# Shaping a minibinder against MOTHER of FT and TF 1

How does a small protein hold on to a surface made largely of loops, where greasy side chains lie among charged ones? It has to cover the nonpolar patches without stranding a charge or burying a polar group that has no partner. That is the problem posed by this site on MOTHER of FT and TF 1, a protein from the plant order Lamiales.

The target sequence: MGRVIGDVLDMFVSVAELAVQYDGKEISNGSDVKPSSAAQPPRLRIRGSANNFYTLVMVDPDAPSPSQPTLREWLHWLVIDIPGGGDASEGKEIMPYMGPQPPSGTHRYVFAAFRQNGIMEAVARRPVERSHFNTRRFASENEMAIPAAALFFHSHREQRRSL

The starting minibinder, 93 residues long: QRLLTFEEGREVLKKTKELLKKFGVDATEDEIEKAFTSDAAKWNGNSLTFPAADANGKKIQFKLTFYKNGKFTLTKPDSGETYTSFVPGLLRQ

Backbone model:
């Protein structure tokens, strides 16, 4: 898991599944995805019970760099009220999608889905800034402390130019 | 400690349902899934405690303990009575 357990999430049993596509390609845990391929929101389905609603977070625990992650965590996306079996686009966007823009090093980009106790429509302590987001605290304050699913990918600054 | 895959998690739900029946607890996989992600669920080391209703409808905290080799156990806290099951995929990583 690239040490996502400990840096972002506590231990959990995967009871749901995240299916994430960038540019029509489904990503796997630990895949490399170019920033240009992730510039727009992915197609993201949460495979879980149709009776459940889910909150999705996307965070970078390695901001601004993995060696000195002084802005950990950087909140890239926050969507609530996603129906089980549905796509993130069916939910309510609380923090707009921001694609990876890693300035240096290889960063982890972590999707985590949490089962809601019902439709929420709003969140406790709505984030106003992307930096220093605390996924665990946010989940706990919204009564969703145990994740249902997670998936992460790696991205680094695109350094190749046409020659 | 590694994170279980979705397939492994689904097997754990299925096996936990079977083990709970040995305690007289008739829970669906959906009910167990909700219990595993509920506010009352808690990880401590390699163990997950989670709520389920006993045969009389009383909610108690059962304990799942995960071992290397794909073994896991379900323990009823009052009696210490324990049953064992296995998830084959836990050995493959």
């Amino acid at each position: 898991m690239g040490r996502v357990i400990g840096d972002v999430l506590d231990m959990f049993v995967s009871v749901a599944e995240l299916a994430v596509q960038y540019d029509g390609k489904e990503i796997s845990n630990g895949s490399d995805v170019k920033p240009s391929s992730a510039a727009q929101p992915p197609r993201l389905r949460i495979r879980g019970s149709a009776n459940n609603f889910y909150t999705l977070v996307m965070v970078d625990p390695d901001a601004p760099s993995p060696s000195q992650p002084t802005l950990r965590e950087w909140l890239h996306w926050l969507v609530i009220d996603i129906p089980g079996g549905g796509d993130a686009s069916e939910g309510k966007e609380i923090m707009p999608y921001m694609g990876p823009q890693p300035p240096s090093g290889t960063h982890r980009y972590v999707f985590a889905a949490f089962r809601q106790n019902g439709i929420m429509e709003a969140v406790a302590r709505r984030p106003v800034e992307r930096s220093h987001f605390n996924t665990r605290r946010f989940a706990s304050e919204n009564e969703m402390a145990i994740p249902a699913a997670a998936l992460f990918f790696h991205s680094h600054r695109e350094q190749r130019r046409s020659l | 400690q590694r994170l279980l895959t979705f397939e492994e998690g689904r097997e754990v739900l299925k096996k936990t349902k079977e083990l709970l029946k040995k305690f007289g607890v008739d829970a669906t996989e959906d009910e167990i899934e909700k219990a595993f992600t509920s506010d009352a669920a808690k990880w401590n080391g390699n163990s997950l405690t989670f709520p389920a209703a006993d045969a009389n409808g009383k909610k108690i905290q059962f304990k799942l303990t995960f071992y290397k080799n794909g073994k896991f156990t379900l323990t009823k806290p009052d009696s210490g009575e324990t049953y064992t099951s296995f998830v084959p995929g836990l050995l493959r990583q």

The structures and binding effects here are model predictions, and experiments might tell a different story. Each mutant carries one swap and is compared with the parent sequence, meaning the best design up to that point.

## D39P

The predicted interaction with the target benefits from D39P. The binder's D39 sits in a loop after helix 2 and presses against the target's E143, bringing negative charges together. Proline keeps that contact without the charge. Relief of repulsion is the likely explanation, though the ring may also steady the loop. P39 joins the parent sequence.

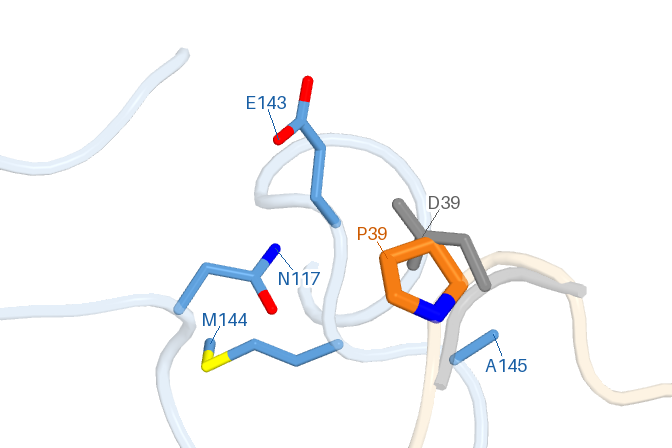
D39P near the target's N117 and E143, with the old side chain in gray, the new one in orange and target residues in blue. Here and below, any dashes link polar atoms that lie close in one sampled model; some don't hold up in repeat predictions, and the text doesn't count them.

## P39K

The predicted affinity of the P39K mutant comes out behind that of the parent sequence. Lysine might seem a natural partner for the target's E143, but the model cannot place this mutant with confidence, so there is no evidence of a salt bridge. The loop may need proline's compactness or rigidity more than an opposite charge. P39 stays.

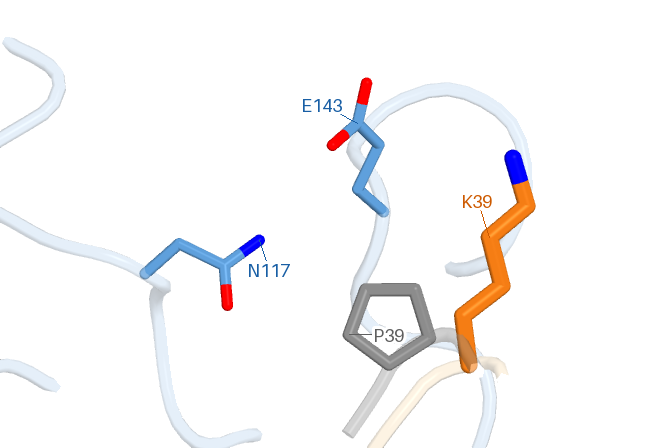
P39K with the target's N117 and E143.

## F6L

Computed for F6L: much weaker binding to the target. In helix 1 of the binder, F6 lies across the target's V15, A16 and E17. Leucine is also hydrophobic, yet the mutant has no reliable bound arrangement. A broad, flat ring probably covers this stretch in a way that a smaller, branched side chain cannot. The swap is dropped.

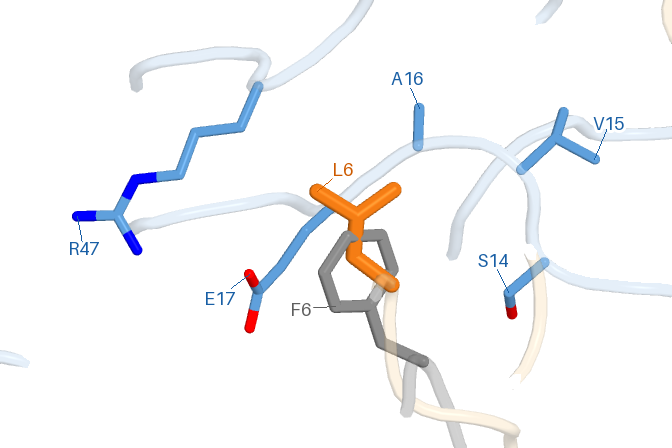
F6L beside the target's V15, A16 and E17.

## L3V

With L3V, the modelled binder appears to hold the target about as tightly as before. L3, in the binder's N-terminal loop, rests on the target's F12. Valine retains this contact and also meets the target's M1 and I5. Either aliphatic residue seems to suit the patch, and a longer list of neighbors need not mean a better fit. The parent sequence keeps L3.

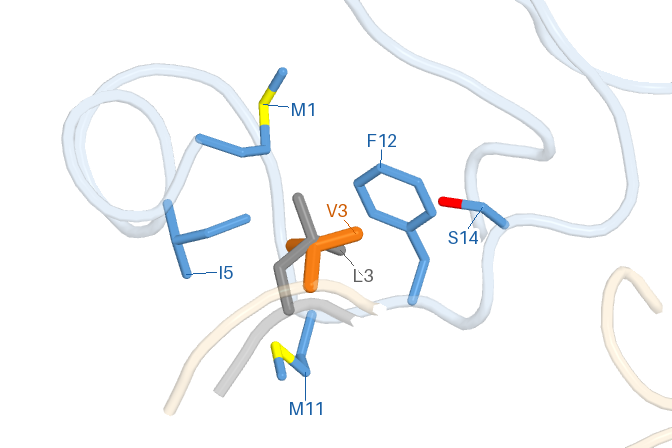
L3V among the target's M1, I5 and F12.

## F6S

Scoring F6S suggests far poorer predicted binding. Serine replaces the binder's ring with a small polar group that could cover little of the target's V15, A16 and E17. As with leucine, the model finds no trustworthy way to seat the binder, which strengthens the inference that the ring anchors helix 1. F6 remains.

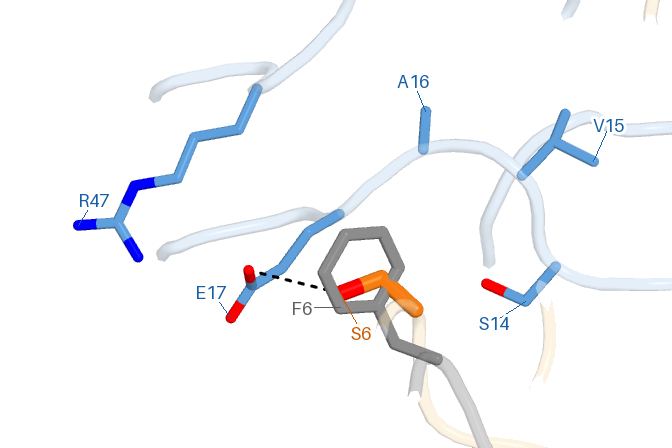
F6S with the target's V15, A16 and E17.

## E33D

For E33D, the model expects binding to fall. E33, in the binder's helix 2, leans on the target's V15 and hydrogen-bonds to its Y54. Aspartate has the same charge but is one methylene shorter, and it keeps the V15 contact while losing the hydrogen bond. Reach appears to matter, and aspartate is also less comfortable in a helix. E33 is retained.

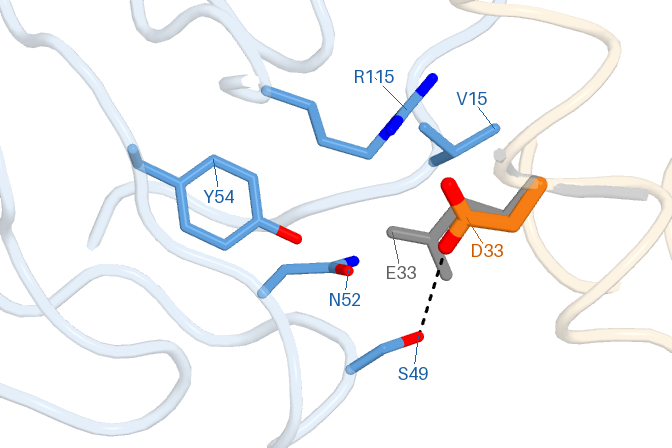
E33D near the target's V15 and Y54.

## W43A

In the model, the interaction with the target benefits greatly from W43A. On strand 1 of the binder, W43 contacts the target's M11, F12 and V13 and donates a hydrogen bond to the M11 backbone. Alanine gives up that bond and touches just D10 and M11 on the target.

New contacts appear elsewhere, however: the binder's L3 reaches the target's A150, its T37 settles against R115, and its L48 meets I146. The bulky indole may have been propping the surfaces apart, so a side chain that looks well engaged can still be a liability. A43 enters the parent sequence.

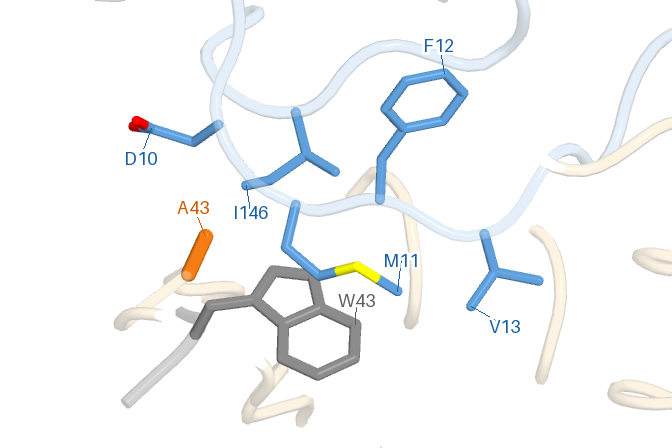
W43A beside the target's D10, M11, F12 and V13.

## E33L

Set against the parent sequence, E33L comes out behind in predicted affinity. In the current complex, the binder's E33 lies on the target's V15 and hydrogen-bonds to S49. Leucine preserves the packing but cannot form the bond, and a new contact between the binder's Q1 and the target's M11 does not compensate. With polar target residues nearby, a wholly greasy tip probably fits poorly. The swap is set aside.

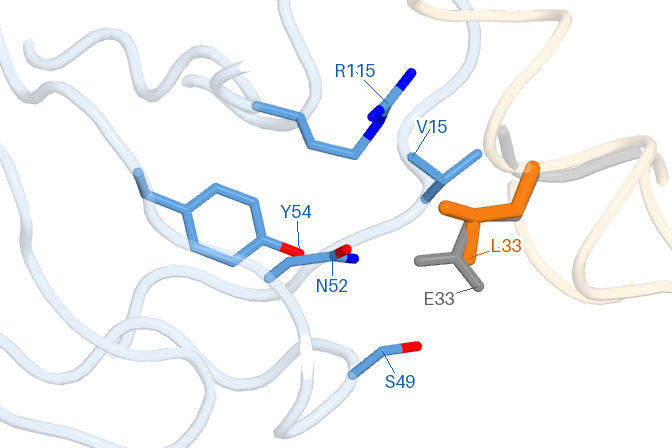
E33L near the target's V15, S49 and Y54.

## T37S

Computed for T37S: weaker binding. The binder's T37, in helix 2, hydrogen-bonds to the target's R115 and nestles against both R115 and A148. Serine keeps the hydrogen bond but, lacking the methyl group, loses the packing. The binder's K34 also stops packing against R115, and its L4 shifts from the target's V13 to M11. The methyl seems to help seat this helix, and T37 stays.

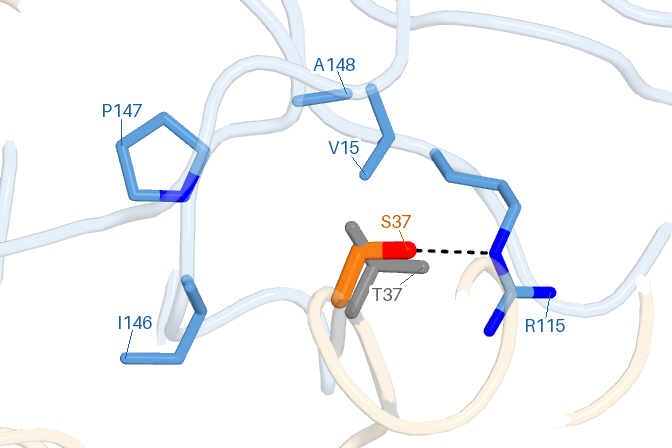
T37S with the target's R115 and A148.

## F6R

With F6R, the binder is predicted to grip the target much less tightly. Arginine forms a salt bridge with the target's E17, but it leaves V15 and A16 uncovered and comes close to the target's positively charged R47. The binder's A43 also loses touch with the target's M11. The ion pair seems a poor trade for the aromatic coverage that leucine and serine also lack. F6 is kept.

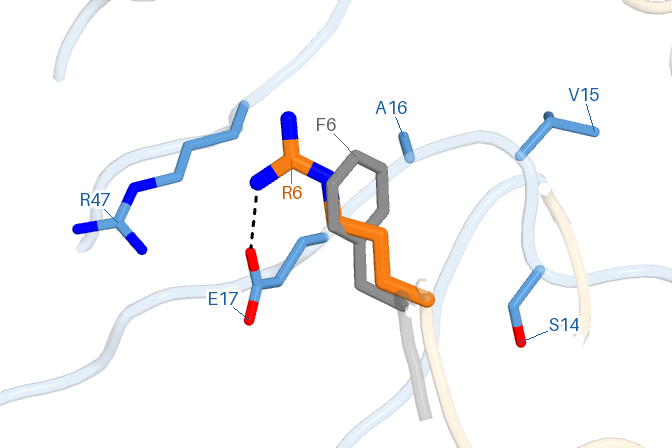
F6R among the target's V15, A16, E17 and R47.

## E33Q

Scoring E33Q suggests essentially unchanged binding in the model. Glutamine still rests on the target's V15, although the hydrogen bond to S49 disappears, as does the contact between the binder's L4 and the target's V13. So neither the charge nor that bond looks essential, and lost hydrogen bonds alone cannot explain the aspartate and leucine results. What fits all three swaps is a preference for glutamate's length with a polar tip. The parent sequence keeps E33.

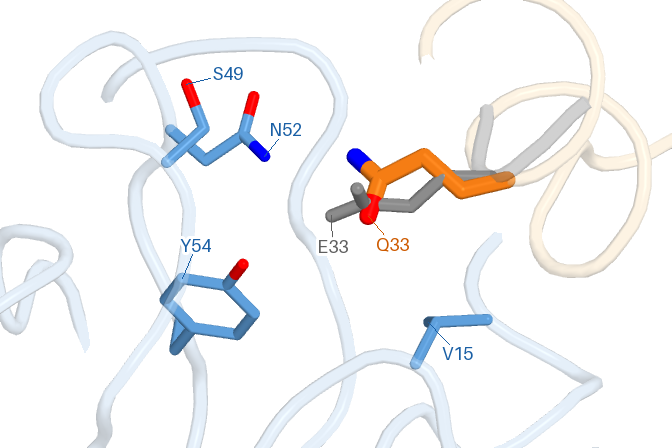
E33Q near the target's V15, S49 and Y54.

## L48Y

For L48Y, the model expects binding to drop. L48, on the binder's strand 2, sits against the target's I146. Tyrosine keeps that contact and extends to F12 and V13, but the binder's L4 loses the target's V13 and its K34 no longer packs against R115. The larger ring may gain local contacts by disturbing the fit elsewhere. L48 remains.

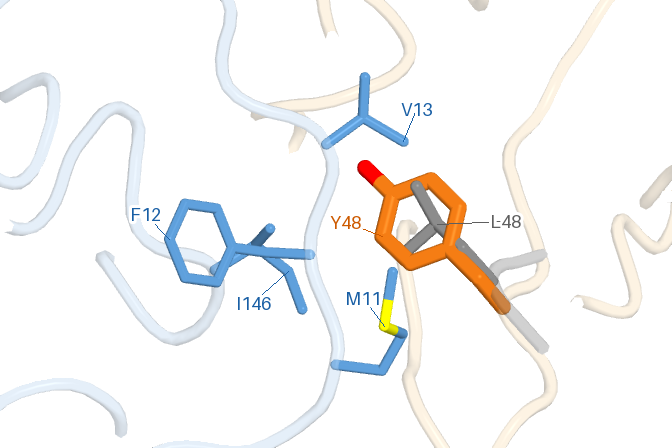
L48Y with the target's F12, V13 and I146.

## L4M

The predicted interaction benefits greatly from L4M. In the binder's N-terminal loop, L4 touches the target's V13 and makes a backbone hydrogen bond to S14. Methionine packs against both V13 and S14, though that bond is no longer seen, and the binder's D30 picks up a hydrogen bond to the target's S49. A flexible, unbranched chain may follow this surface more closely, but such modest changes only partly explain so large a gain. M4 becomes part of the parent sequence.

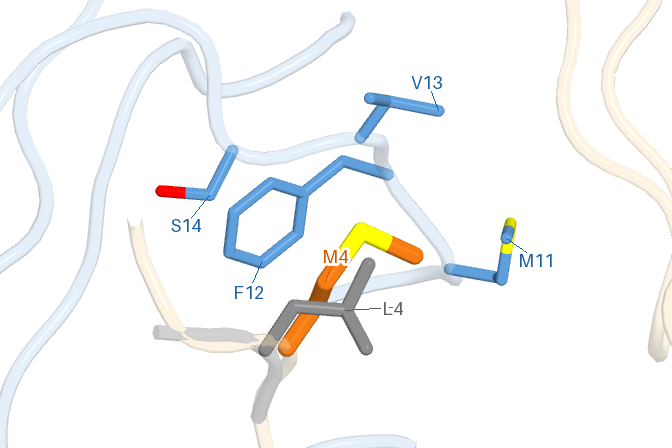
L4M beside the target's V13 and S14.

## L48R

The modelled affinity of L48R falls behind that of the parent sequence. Arginine leaves the target's I146 and lies against M11 instead, while the binder's M4 trades its packing on the target's S14 for a backbone hydrogen bond. The new charge finds no salt bridge and probably sits badly among these nonpolar side chains. The swap is not kept.

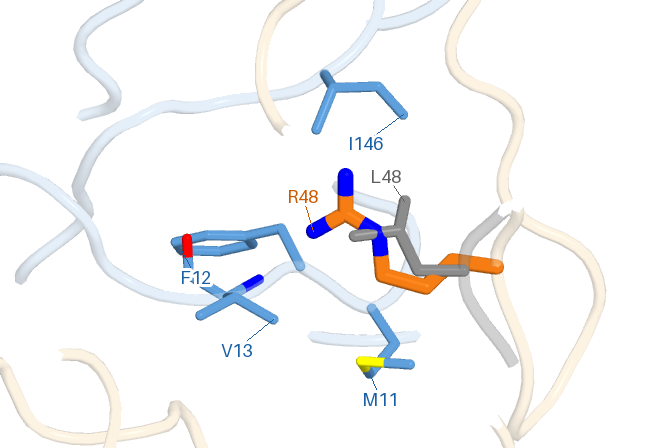
L48R near the target's M11 and I146.

## K34R

Computed for K34R: practically unaltered binding. K34, in the binder's helix 2, makes a backbone hydrogen bond with the target's R115 and also packs against it. Arginine loses the packing but keeps the bond. Because a main-chain bond can survive a change of side chain, it may be the more useful part of this contact. K34 stays.

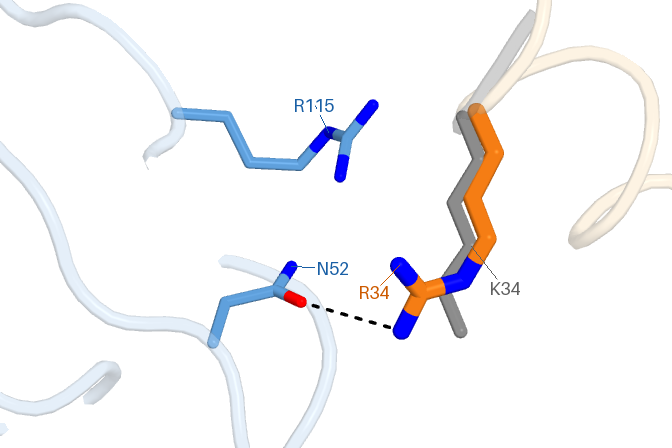
K34R with the target's N52 and R115.

## R10Q

With R10Q, the binder is expected to hold on about as tightly. R10, in the binder's helix 1, only grazes the target's S14, and glutamine merely brushes S14 and V15. Elsewhere, the binder's M4 gains a backbone hydrogen bond to S14, its D30 loses the bond to the target's S49, and its F36 slips off V15. These shifts have little net effect, and the position looks peripheral. R10 is retained.

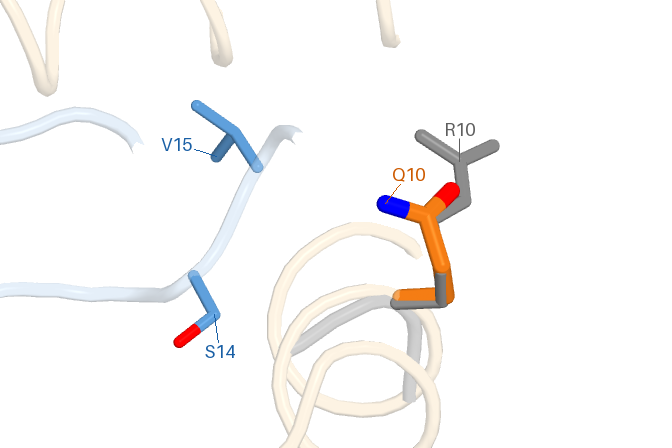
R10Q near the target's S14 and V15.

## L48N

Scoring L48N suggests far poorer predicted binding. Asparagine hydrogen-bonds to the backbone of the target's M11 but abandons I146. The binder's Q1 gains a contact with the target's I5, and its M4 a backbone bond to S14, without making up the loss. Taken with tyrosine and arginine, this points to a need for a medium-sized nonpolar side chain. The parent sequence keeps L48.

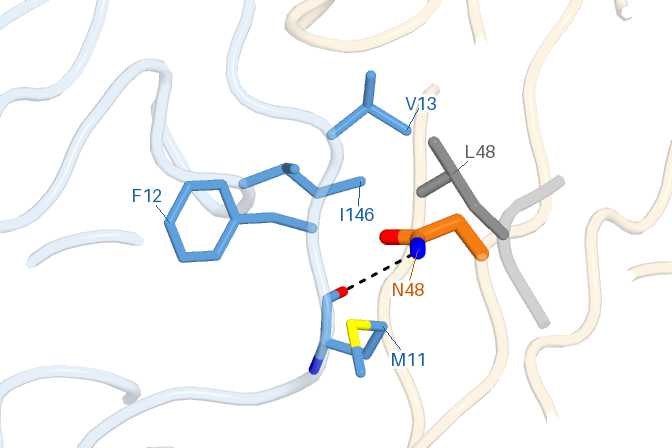
L48N with the target's M11 and I146.

## F66E

For F66E, the model expects binding to fall. F66, on the binder's strand 3, covers the target's M11 and V13, whereas glutamate scarcely reaches M11. The binder's L48 gains contact with M11 and its M4 bonds to the target's S14, but its D30 and P39 lose their contacts with the target's S49 and E143. A carboxylate is costly to remove from water and probably cannot stand in for the ring on this greasy patch. F66 stays.

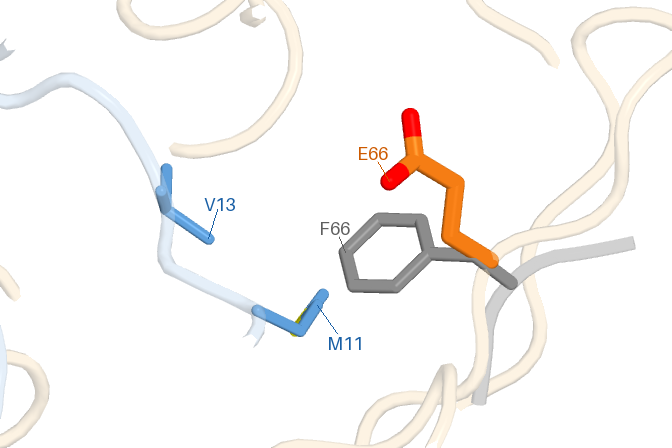
F66E beside the target's M11 and V13.

## The design with D39P, W43A and L4M

The best design overall carries D39P, W43A and L4M. It is predicted to bind far better than the starting minibinder, and the model is confident in its interface.

Its sequence: QRLMTFEEGREVLKKTKELLKKFGVDATEDEIEKAFTSPAAKANGNSLTFPAADANGKKIQFKLTFYKNGKFTLTKPDSGETYTSFVPGLLRQ

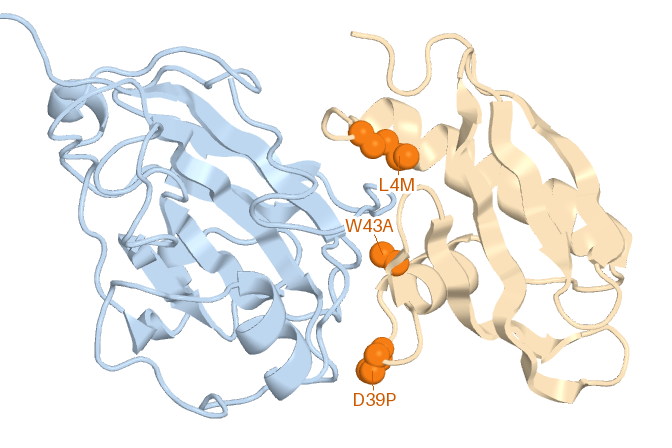
The whole final complex, with the target in pale blue, the binder in pale orange and the side chains that differ from the start as orange spheres.

## What this target wants from a binder

The predictions favor close-fitting nonpolar coverage of the target from M11 to E17. On the binder, that means phenylalanine at position 6 over V15, A16 and E17, methionine at 4 along V13 and S14, and phenylalanine at 66 over M11 and V13. Binder position 48 does best with leucine against the target's I146, while position 3, near the target's F12, accepts leucine or valine. At position 43, little alanine is favored over tryptophan, apparently because it lets the rest of the interface close.

Around the binder's helix 2, the predictions favor threonine at 37, offering both a hydroxyl and a methyl to the target's R115 and A148 patch. Position 33 suits glutamate or glutamine, and proline is the best residue tried at 39, beside the target's E143. Positions 10 and 34 tolerate the swaps tried there.

The modelled results argue against excess bulk at binder positions 43 and 48, charge of either sign at 39, and shortened side chains at 33 and 37. They also argue against giving up nonpolar packing at 6, 48 or 66 for a polar or charged group, even one that finds a hydrogen bond or salt bridge.